# A nanobody against a thioredoxin family protein

The starting design is a 120-residue nanobody set against a thioredoxin family protein from Pseudomonadota. Its third binding loop, CDR3, runs along a target strand, while CDR1, CDR2 and part of the framework cover neighbouring loops and helices. All structures and binding effects here are computed rather than measured, and they may be mistaken.

Target sequence: MLRVLSLAFGFALPLPAIADKYLLMAEENGCYWCALWNEEISHIYPKTIEGQTTPLRRYDLHGETPDVEFVRKAHFTPTFILVDNGRDKGRVEGYPGEDFFWSLLTMMFERANISLEKES

Starting nanobody: QVQLQESGGGLVQAGGSLRLSCAASGSTLSPLWAGWYRQAPGKEREQVAGIDFRGDTAYADSVKGRFTISRDNDTVYLQMNSLKPEDTAVYYCAAIFEDPDDPGLLRMYWGQGTQVTVSS

Folding the sequences together gives this model.
Amino acid sequence: MLRVLSLAFGFALPLPAIADKYLLMAEENGCYWCALWNEEISHIYPKTIEGQTTPLRRYDLHGETPDVEFVRKAHFTPTFILVDNGRDKGRVEGYPGEDFFWSLLTMMFERANISLEKES
Amino acid sequence: QVQLQESGGGLVQAGGSLRLSCAASGSTLSPLWAGWYRQAPGKEREQVAGIDFRGDTAYADSVKGRFTISRDNDTVYLQMNSLKPEDTAVYYCAAIFEDPDDPGLLRMYWGQGTQVTVSS
Repeated sequence: MLRVLSLAFGFALPLPAIADKYLLMAEENGCYWCALWNEEISHIYPKTIEGQTTPLRRYDLHGETPDVEFVRKAHFTPTFILVDNGRDKGRVEGYPGEDFFWSLLTMMFERANISLEKES
Repeated sequence: QVQLQESGGGLVQAGGSLRLSCAASGSTLSPLWAGWYRQAPGKEREQVAGIDFRGDTAYADSVKGRFTISRDNDTVYLQMNSLKPEDTAVYYCAAIFEDPDDPGLLRMYWGQGTQVTVSS
């Protein structure tokens, strides 16, 4: 049993477990390919093993940058960044369309050693 | 430093055929994915065909049965048969490569485009 020594006053527990692994999407207003991804993938993504393994999170490219150890600042939209325990585990700049997004994501999982298992 | 160069465009009568080629320079790696896009004046660029590293292909409904994407070493091809005036556009090659200096970064690169004009 690990105890966290850095307890803050009034805090009883660390934050709820946010998924340690998630897919981060850099997006921006007026991004045609982001809109296309949202139309084609967004509503199915949480229902897939991929989406359950790495739930989607979004950020505006021009807004506040998430607290992630990025290898490189994103400068394209869409950019999909695989995050594991706050670390950048790989990314794709661009969207190759609905039919190829999944195989690309599978390759990213393999390179990041992320297993497509739903439970412990 | 990866550069894509299209060739094979031109003027052709309706019902004719053209074969586009896309050659990569600046990388010794084969693309993880490659695709053909087209853009008619005043329209958004649309995906026409794609092929991934496993050889799996997909096509836009408007070109199924008429266009065939293939690859040979580091060259990607689009065979276009039974061409229609509606196929008139600038055709762009796109490909995703792993950055040789930054493992885990998959970047989409674009060619400069080649004009295809189909006269009626």

Numbering is sequential along each chain and follows no antibody scheme. The binder's CDR3 backbone forms hydrogen bonds with target Arg91 and Glu93, and several binder side chains gather around target Pro96 and Phe100. Every swap is made in the binder, on the best design so far, called the template.

## Mutant 1: tryptophan 33 to phenylalanine and aspartate 102 to tyrosine

Binder Trp33, in CDR1, rests against target Pro96 and Phe100, while Asp102, in CDR3, forms a salt bridge with target Arg72. With both swaps, interaction with the target is predicted to be favoured, and this mutant becomes the template.

Phe33 keeps the tryptophan's partners, and Tyr102 trades the salt bridge for packing against target Val71 and Arg72. A better-fitting ring at either position could explain the gain, but the effects cannot be separated.

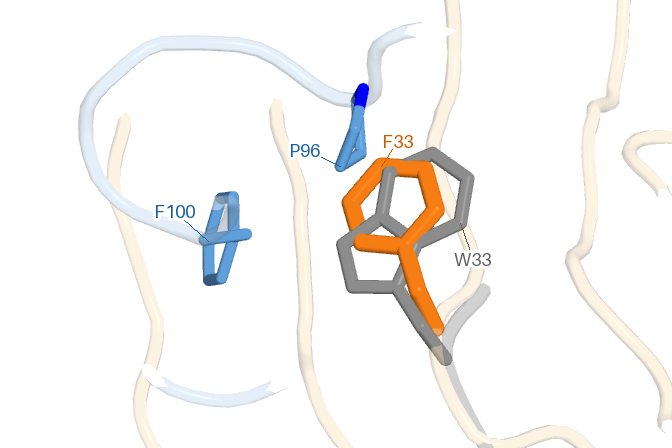
Tryptophan 33 to phenylalanine beside target Pro96 and Phe100, with the old side chain gray, the new one orange and target residues blue. In every panel, a dashed line is a polar contact in that particular model; the description keeps to bonds found in a majority of the models.

## Mutant 2: phenylalanine 33 to isoleucine

The binder's new Phe33 lies against target Pro96 and Phe100. Predicted binding after the swap is far worse than the template's.

Ile33 touches target Phe100, Ser103 and Leu104 but loses Pro96. A branched side chain probably cannot replace the flat face that an aromatic ring offers to proline.

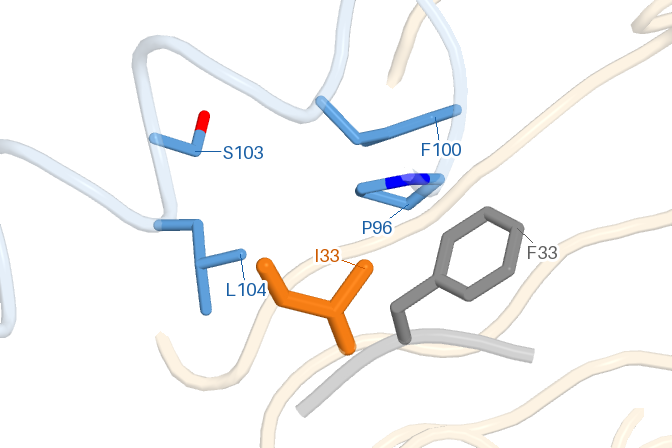
Phenylalanine 33 to isoleucine, with target Pro96, Phe100, Ser103 and Leu104.

## Mutant 3: isoleucine 96 to aspartate

Binder Ile96, in CDR3, also touches target Pro96. The aspartate mutant is expected to bind far worse.

It cannot be placed reliably on the target. Burying a carboxylate in this nonpolar patch would likely cost hydration with little in return.

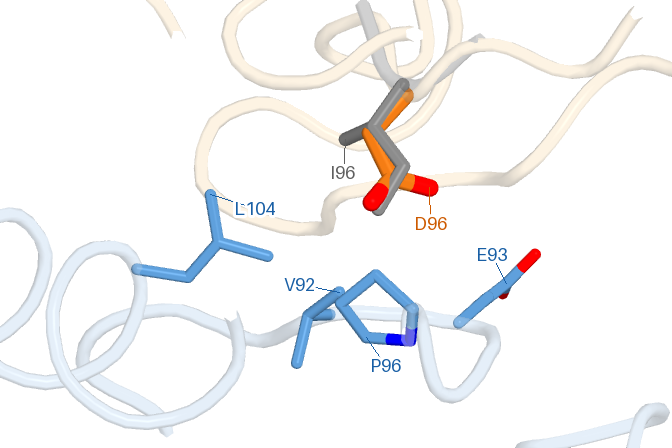
Isoleucine 96 to aspartate, overlaid on the template's pose, with target Val92, Glu93, Pro96 and Leu104.

## Mutant 4: leucine 106 to tyrosine

Binder Leu106 contacts target Val92, and its backbone pairs with target Arg91 and Glu93. Swap in tyrosine and the nanobody is predicted to bind much like the template, which stays.

Tyr106 keeps these contacts, reaches target Met107 and hydrogen-bonds to target Arg111. The site apparently has room for a ring, but extra contacts need not bring a net gain.

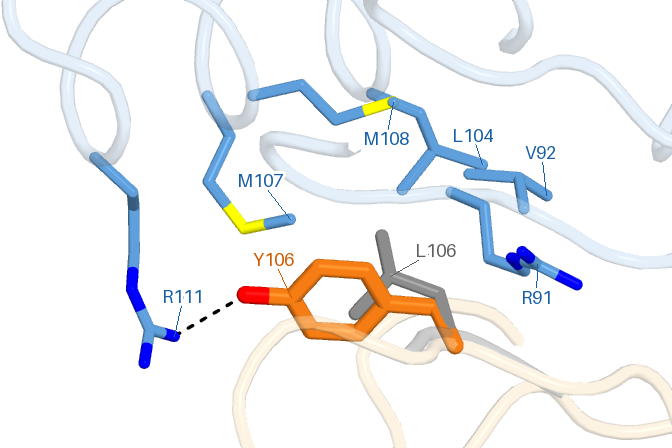
Leucine 106 to tyrosine, with target Arg91, Val92, Leu104, Met107, Met108 and Arg111.

## Mutant 5: glycine 50 to valine

Binder Gly50, in CDR2, only grazes target Phe100. The predicted effect of valine is a large impairment.

Val50 meets that ring, but binder Ala58 loses it, and binder Gln47 loses its hydrogen bond to the backbone of target Pro96. Glycine probably leaves space that lets its neighbours approach.

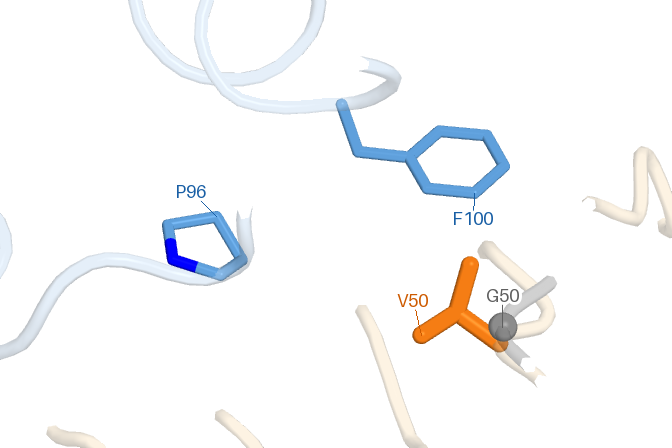
Glycine 50 to valine, with target Pro96 and Phe100.

## Mutant 6: aspartate 52 to glutamate

In the template, binder Asp52 in CDR2 touches target Phe100 and hydrogen-bonds to target Ser103. With glutamate, the computed interaction is essentially unaffected, and the template stays.

Glu52 keeps the ring contact but loses the hydrogen bond. New packing elsewhere, including binder Met108 against target Tyr95 and Pro96, may compensate.

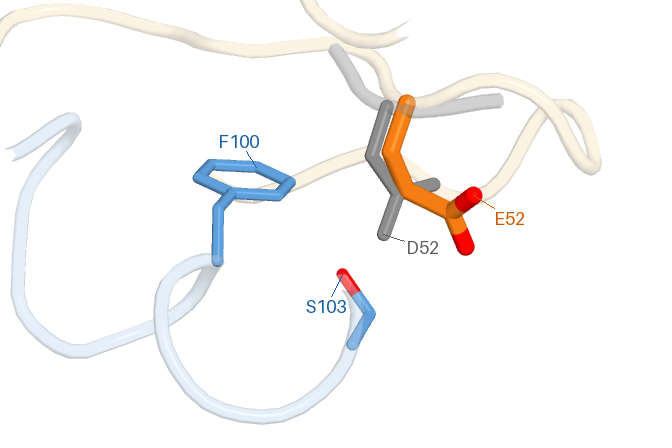
Aspartate 52 to glutamate, with target Phe100 and Ser103.

## Mutant 7: isoleucine 96 to leucine and glutamate 98 to methionine

Binder Ile96 sits against target Pro96, and Glu98, also in CDR3, forms a salt bridge with target Arg111. Modelled binding of the double mutant falls far below the template's.

Leu96 touches target Leu104 instead of the proline, and Met98 meets the arginine without pairing its charge. Either change, or both, could be responsible.

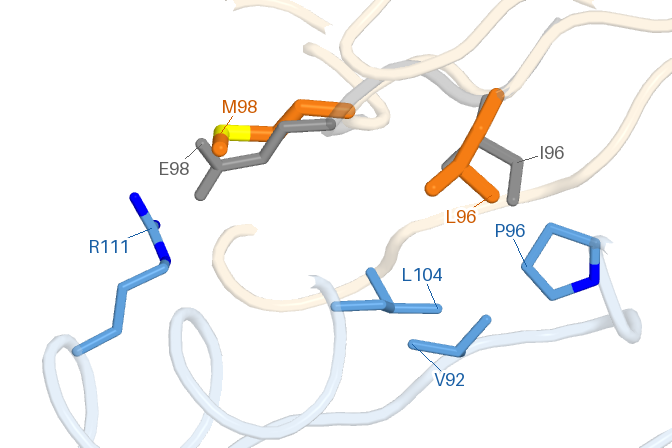
Isoleucine 96 to leucine and glutamate 98 to methionine, with target Val92, Pro96, Leu104 and Arg111.

## Mutant 8: glutamate 98 to proline

Here the binder's Glu98, partner of target Arg111, changes alone. The proline mutant is predicted to bind worse.

Pro98 makes no lasting contact with the target. The missing salt bridge is a likely cause, although proline may also constrain the loop.

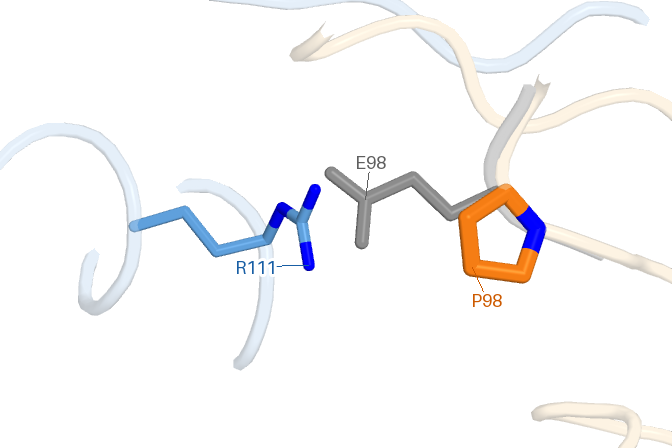
Glutamate 98 to proline, with target Arg111.

## Mutant 9: phenylalanine 33 to lysine and leucine 106 to methionine

Binder Phe33 covers target Pro96 and Phe100, while Leu106 lies along the target strand at Val92. Make both swaps and the nanobody is expected to be a far weaker binder.

No dependable binding arrangement emerges. A charge in place of the ring is the likelier culprit, but methionine is not tested alone.

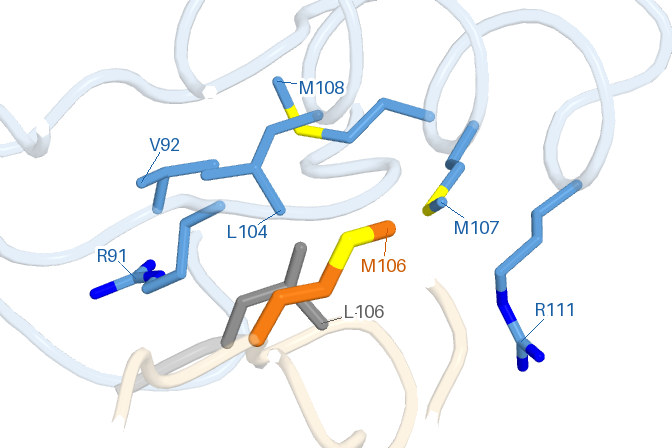
Leucine 106 to methionine, with target Arg91, Val92, Leu104, Met107, Met108 and Arg111.

## Mutant 10: arginine 54 to asparagine

Binder Arg54, in CDR2, just brushes target Ser103. The swap is a predicted wash, so the template stays.

Asn54 finds no persistent partner, which suggests that this peripheral position contributes little.

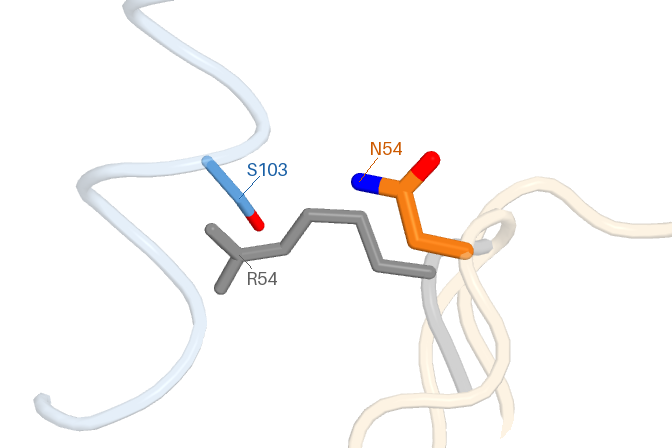
Arginine 54 to asparagine, with target Ser103.

## Mutant 11: glycine 104 to arginine

Binder Gly104, in CDR3, makes a backbone hydrogen bond with target Arg91. With arginine, interaction is predicted to be favoured, and this mutant becomes the template.

The backbone pairing survives, and Arg104 adds a hydrogen bond to the backbone of target Arg111. Binder Pro103 also gains a bond to that residue through its own backbone. This anchoring seems to outweigh the like charge of nearby target Lys89.

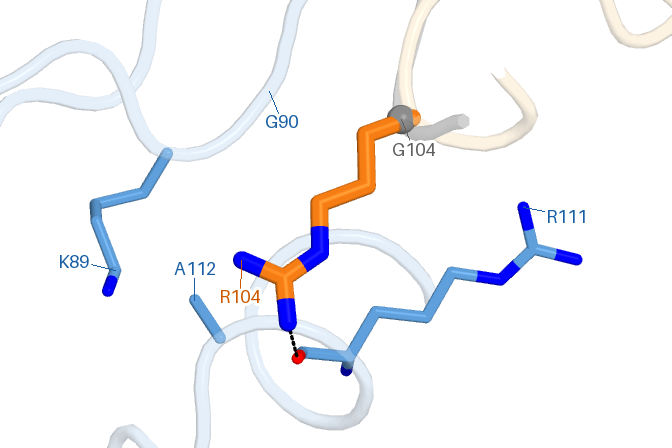
Glycine 104 to arginine, with target Lys89, Gly90, Arg111 and Ala112.

## Mutant 12: isoleucine 96 to proline

Binder Ile96 still contacts target Pro96. Computed binding after the swap is far worse than the template's.

The mutant has no convincing placement on the target. Proline may distort the base of CDR3, and the results at this position together suggest that isoleucine's shape matters as well as its nonpolar character.

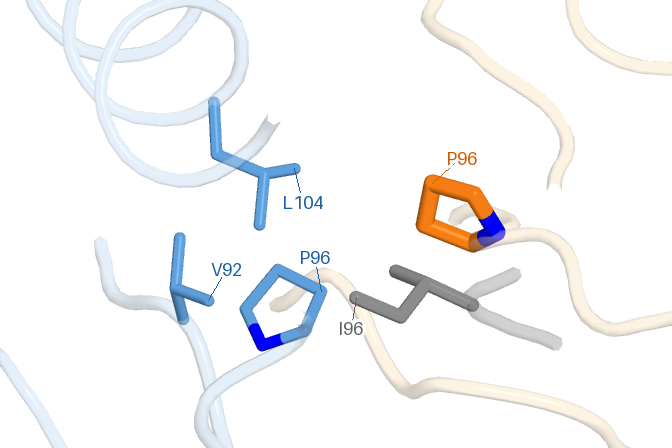
Isoleucine 96 to proline, with target Val92, Pro96 and Leu104.

## Mutant 13: phenylalanine 33 to arginine

Binder Phe33 remains against target Pro96 and Phe100. The arginine mutant is expected to bind far worse.

Its position on the target is uncertain. This swap shows that a positive charge replacing the ring is enough to spoil the prediction, probably because the patch is nonpolar.

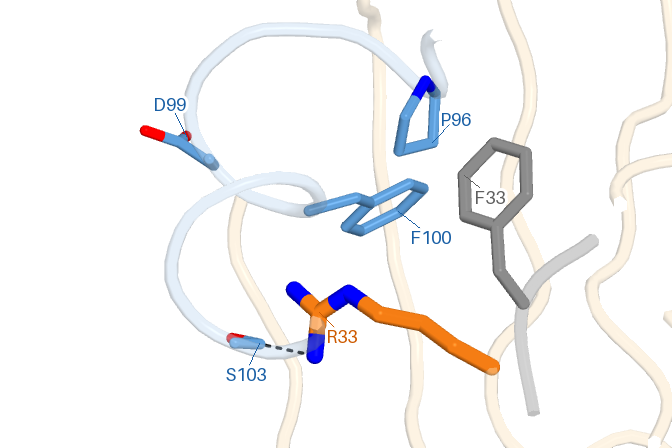
Phenylalanine 33 to arginine, with target Pro96, Asp99, Phe100 and Ser103.

## Mutant 14: glycine 50 to phenylalanine

Binder Gly50 makes only glancing contact with target Phe100. Swap in phenylalanine and the nanobody is predicted to end up a far weaker binder.

The rings meet, but binder Phe33 shifts off target Pro96, and binder Asp52 and Arg104 lose their hydrogen bonds to target Ser103 and Arg111, respectively. As with valine, added bulk seems to displace useful contacts.

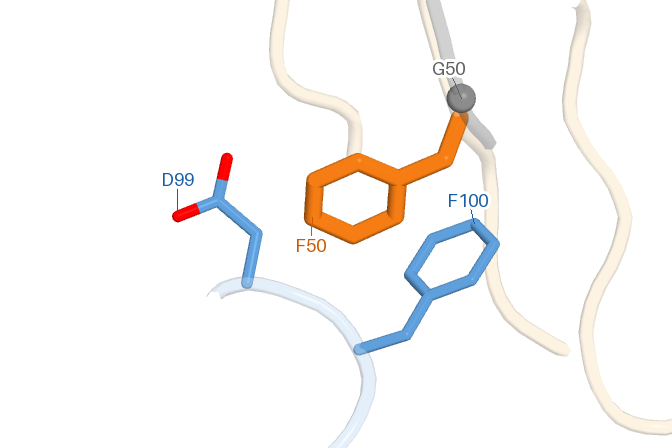
Glycine 50 to phenylalanine, with target Asp99 and Phe100.

## Mutant 15: arginine 107 to histidine

Binder Arg107, in CDR3, forms a salt bridge with target Glu93 but lies near the positive target Arg72. Histidine is a predicted improvement, and this mutant becomes the template.

His107 hydrogen-bonds to target Glu93 and nestles against target Phe76. Being mostly neutral, it plausibly relieves the repulsion while keeping a polar link.

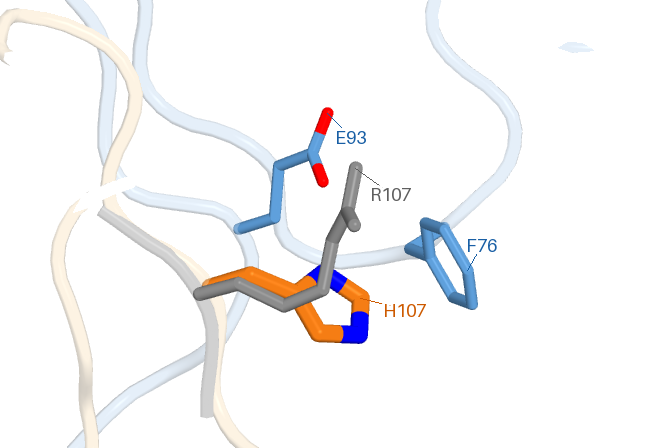
Arginine 107 to histidine, with target Phe76 and Glu93.

## Mutant 16: aspartate 52 to leucine and leucine 106 to lysine

Binder Asp52 contacts target Phe100 and Ser103, and Leu106 lies against target Val92. With both swaps, interaction is predicted to be strongly disfavoured.

No reliable complex forms in the model. Leucine cannot hydrogen-bond to the serine through its side chain, and lysine brings charge to a nonpolar site, but their shares of the loss are unknown.

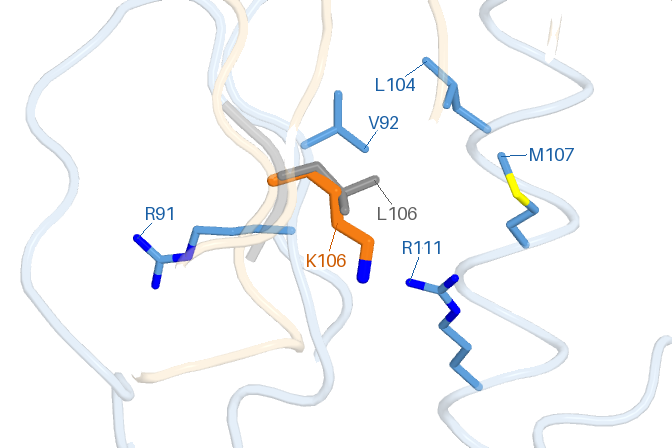
Leucine 106 to lysine, with target Arg91, Val92, Leu104, Met107 and Arg111.

## Mutant 17: aspartate 52 to glutamate

The swap from mutant 6 returns on the current template, where binder Asp52 still touches target Phe100 and bonds to Ser103. Predicted binding is worse than the template's.

Glu52 again loses the hydrogen bond, and binder Arg54 loses a contact with target Ser103, though framework residues gain others. The contacts do not clearly explain the differing outcomes, but a swap's effect can depend on its background.

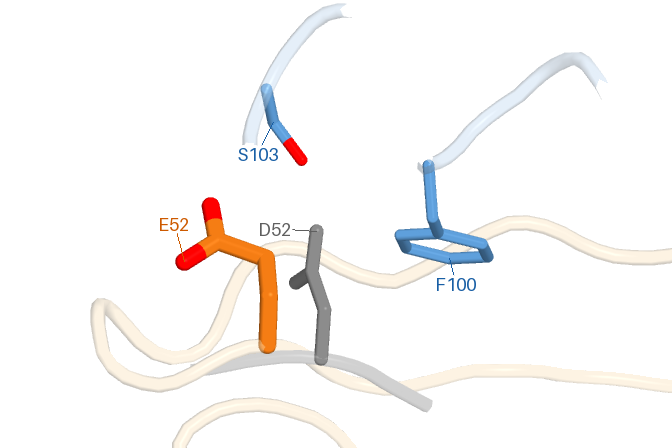
Aspartate 52 to glutamate, with target Phe100 and Ser103.

## Mutant 18: threonine 57 to lysine

Binder Thr57, in CDR2, scarcely reaches target Phe100. The lysine mutant is expected to bind about equally well, and the template stays.

Lys57 is just as marginal, so its charge can probably remain in water.

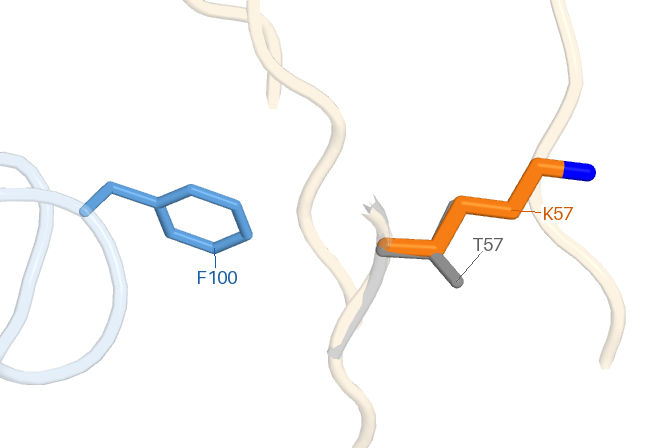
Threonine 57 to lysine, with target Phe100.

## Mutant 19: leucine 105 to tryptophan

Binder Leu105, in CDR3, fits against target Arg72, Arg91 and Glu93. Swap in tryptophan and the nanobody is predicted to be a weaker binder.

Trp105 spreads to target Val71, Asp88 and Gly90 but loses Glu93, and binder His107 loses target Phe76. The large ring may unsettle its neighbour.

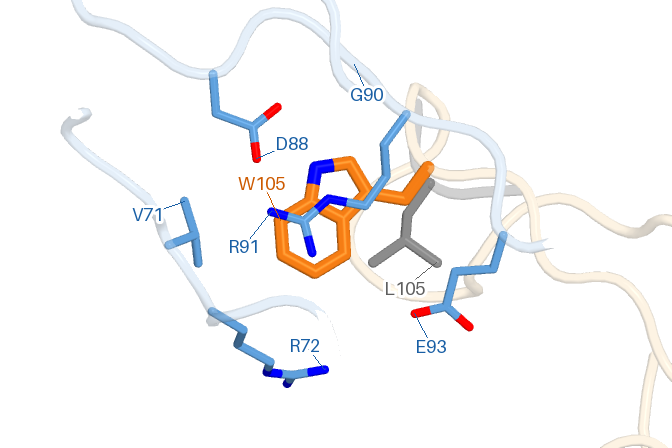
Leucine 105 to tryptophan, with target Val71, Arg72, Asp88, Gly90, Arg91 and Glu93.

## What the target asks of a binder

The best design is mutant 15, which carries Phe33, Tyr102, Arg104 and His107. It is predicted to bind far better than the starting nanobody, with a confidently modelled interface.

Final nanobody: QVQLQESGGGLVQAGGSLRLSCAASGSTLSPLFAGWYRQAPGKEREQVAGIDFRGDTAYADSVKGRFTISRDNDTVYLQMNSLKPEDTAVYYCAAIFEDPDYPRLLHMYWGQGTQVTVSS

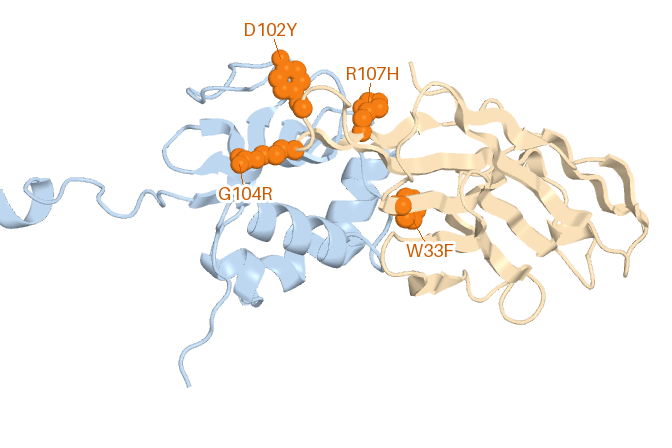
The final complex, with the target pale blue, the binder pale orange and side chains that differ from the start as orange spheres.

Around target Pro96 and Phe100, the predictions favour an aromatic ring at binder position 33, isoleucine at 96 and glycine at 50. They also favour keeping binder Asp52 beside target Ser103 and binder Glu98 opposite target Arg111.

Along the target strand, the favoured designs preserve backbone pairing with Arg91 and Glu93. On the binder side they use arginine at 104 to reach the target's backbone, leucine at 105, leucine or tyrosine at 106, and histidine at 107. Binder Tyr102 is retained, though its benefit is never isolated, and positions 54 and 57 tolerate the swaps tried.

The predictions argue against charge at binder positions 33 and 96, bulk at 50, tryptophan at 105, and proline at 96 or 98. A new contact appears worthwhile only if the neighbouring residues stay well placed.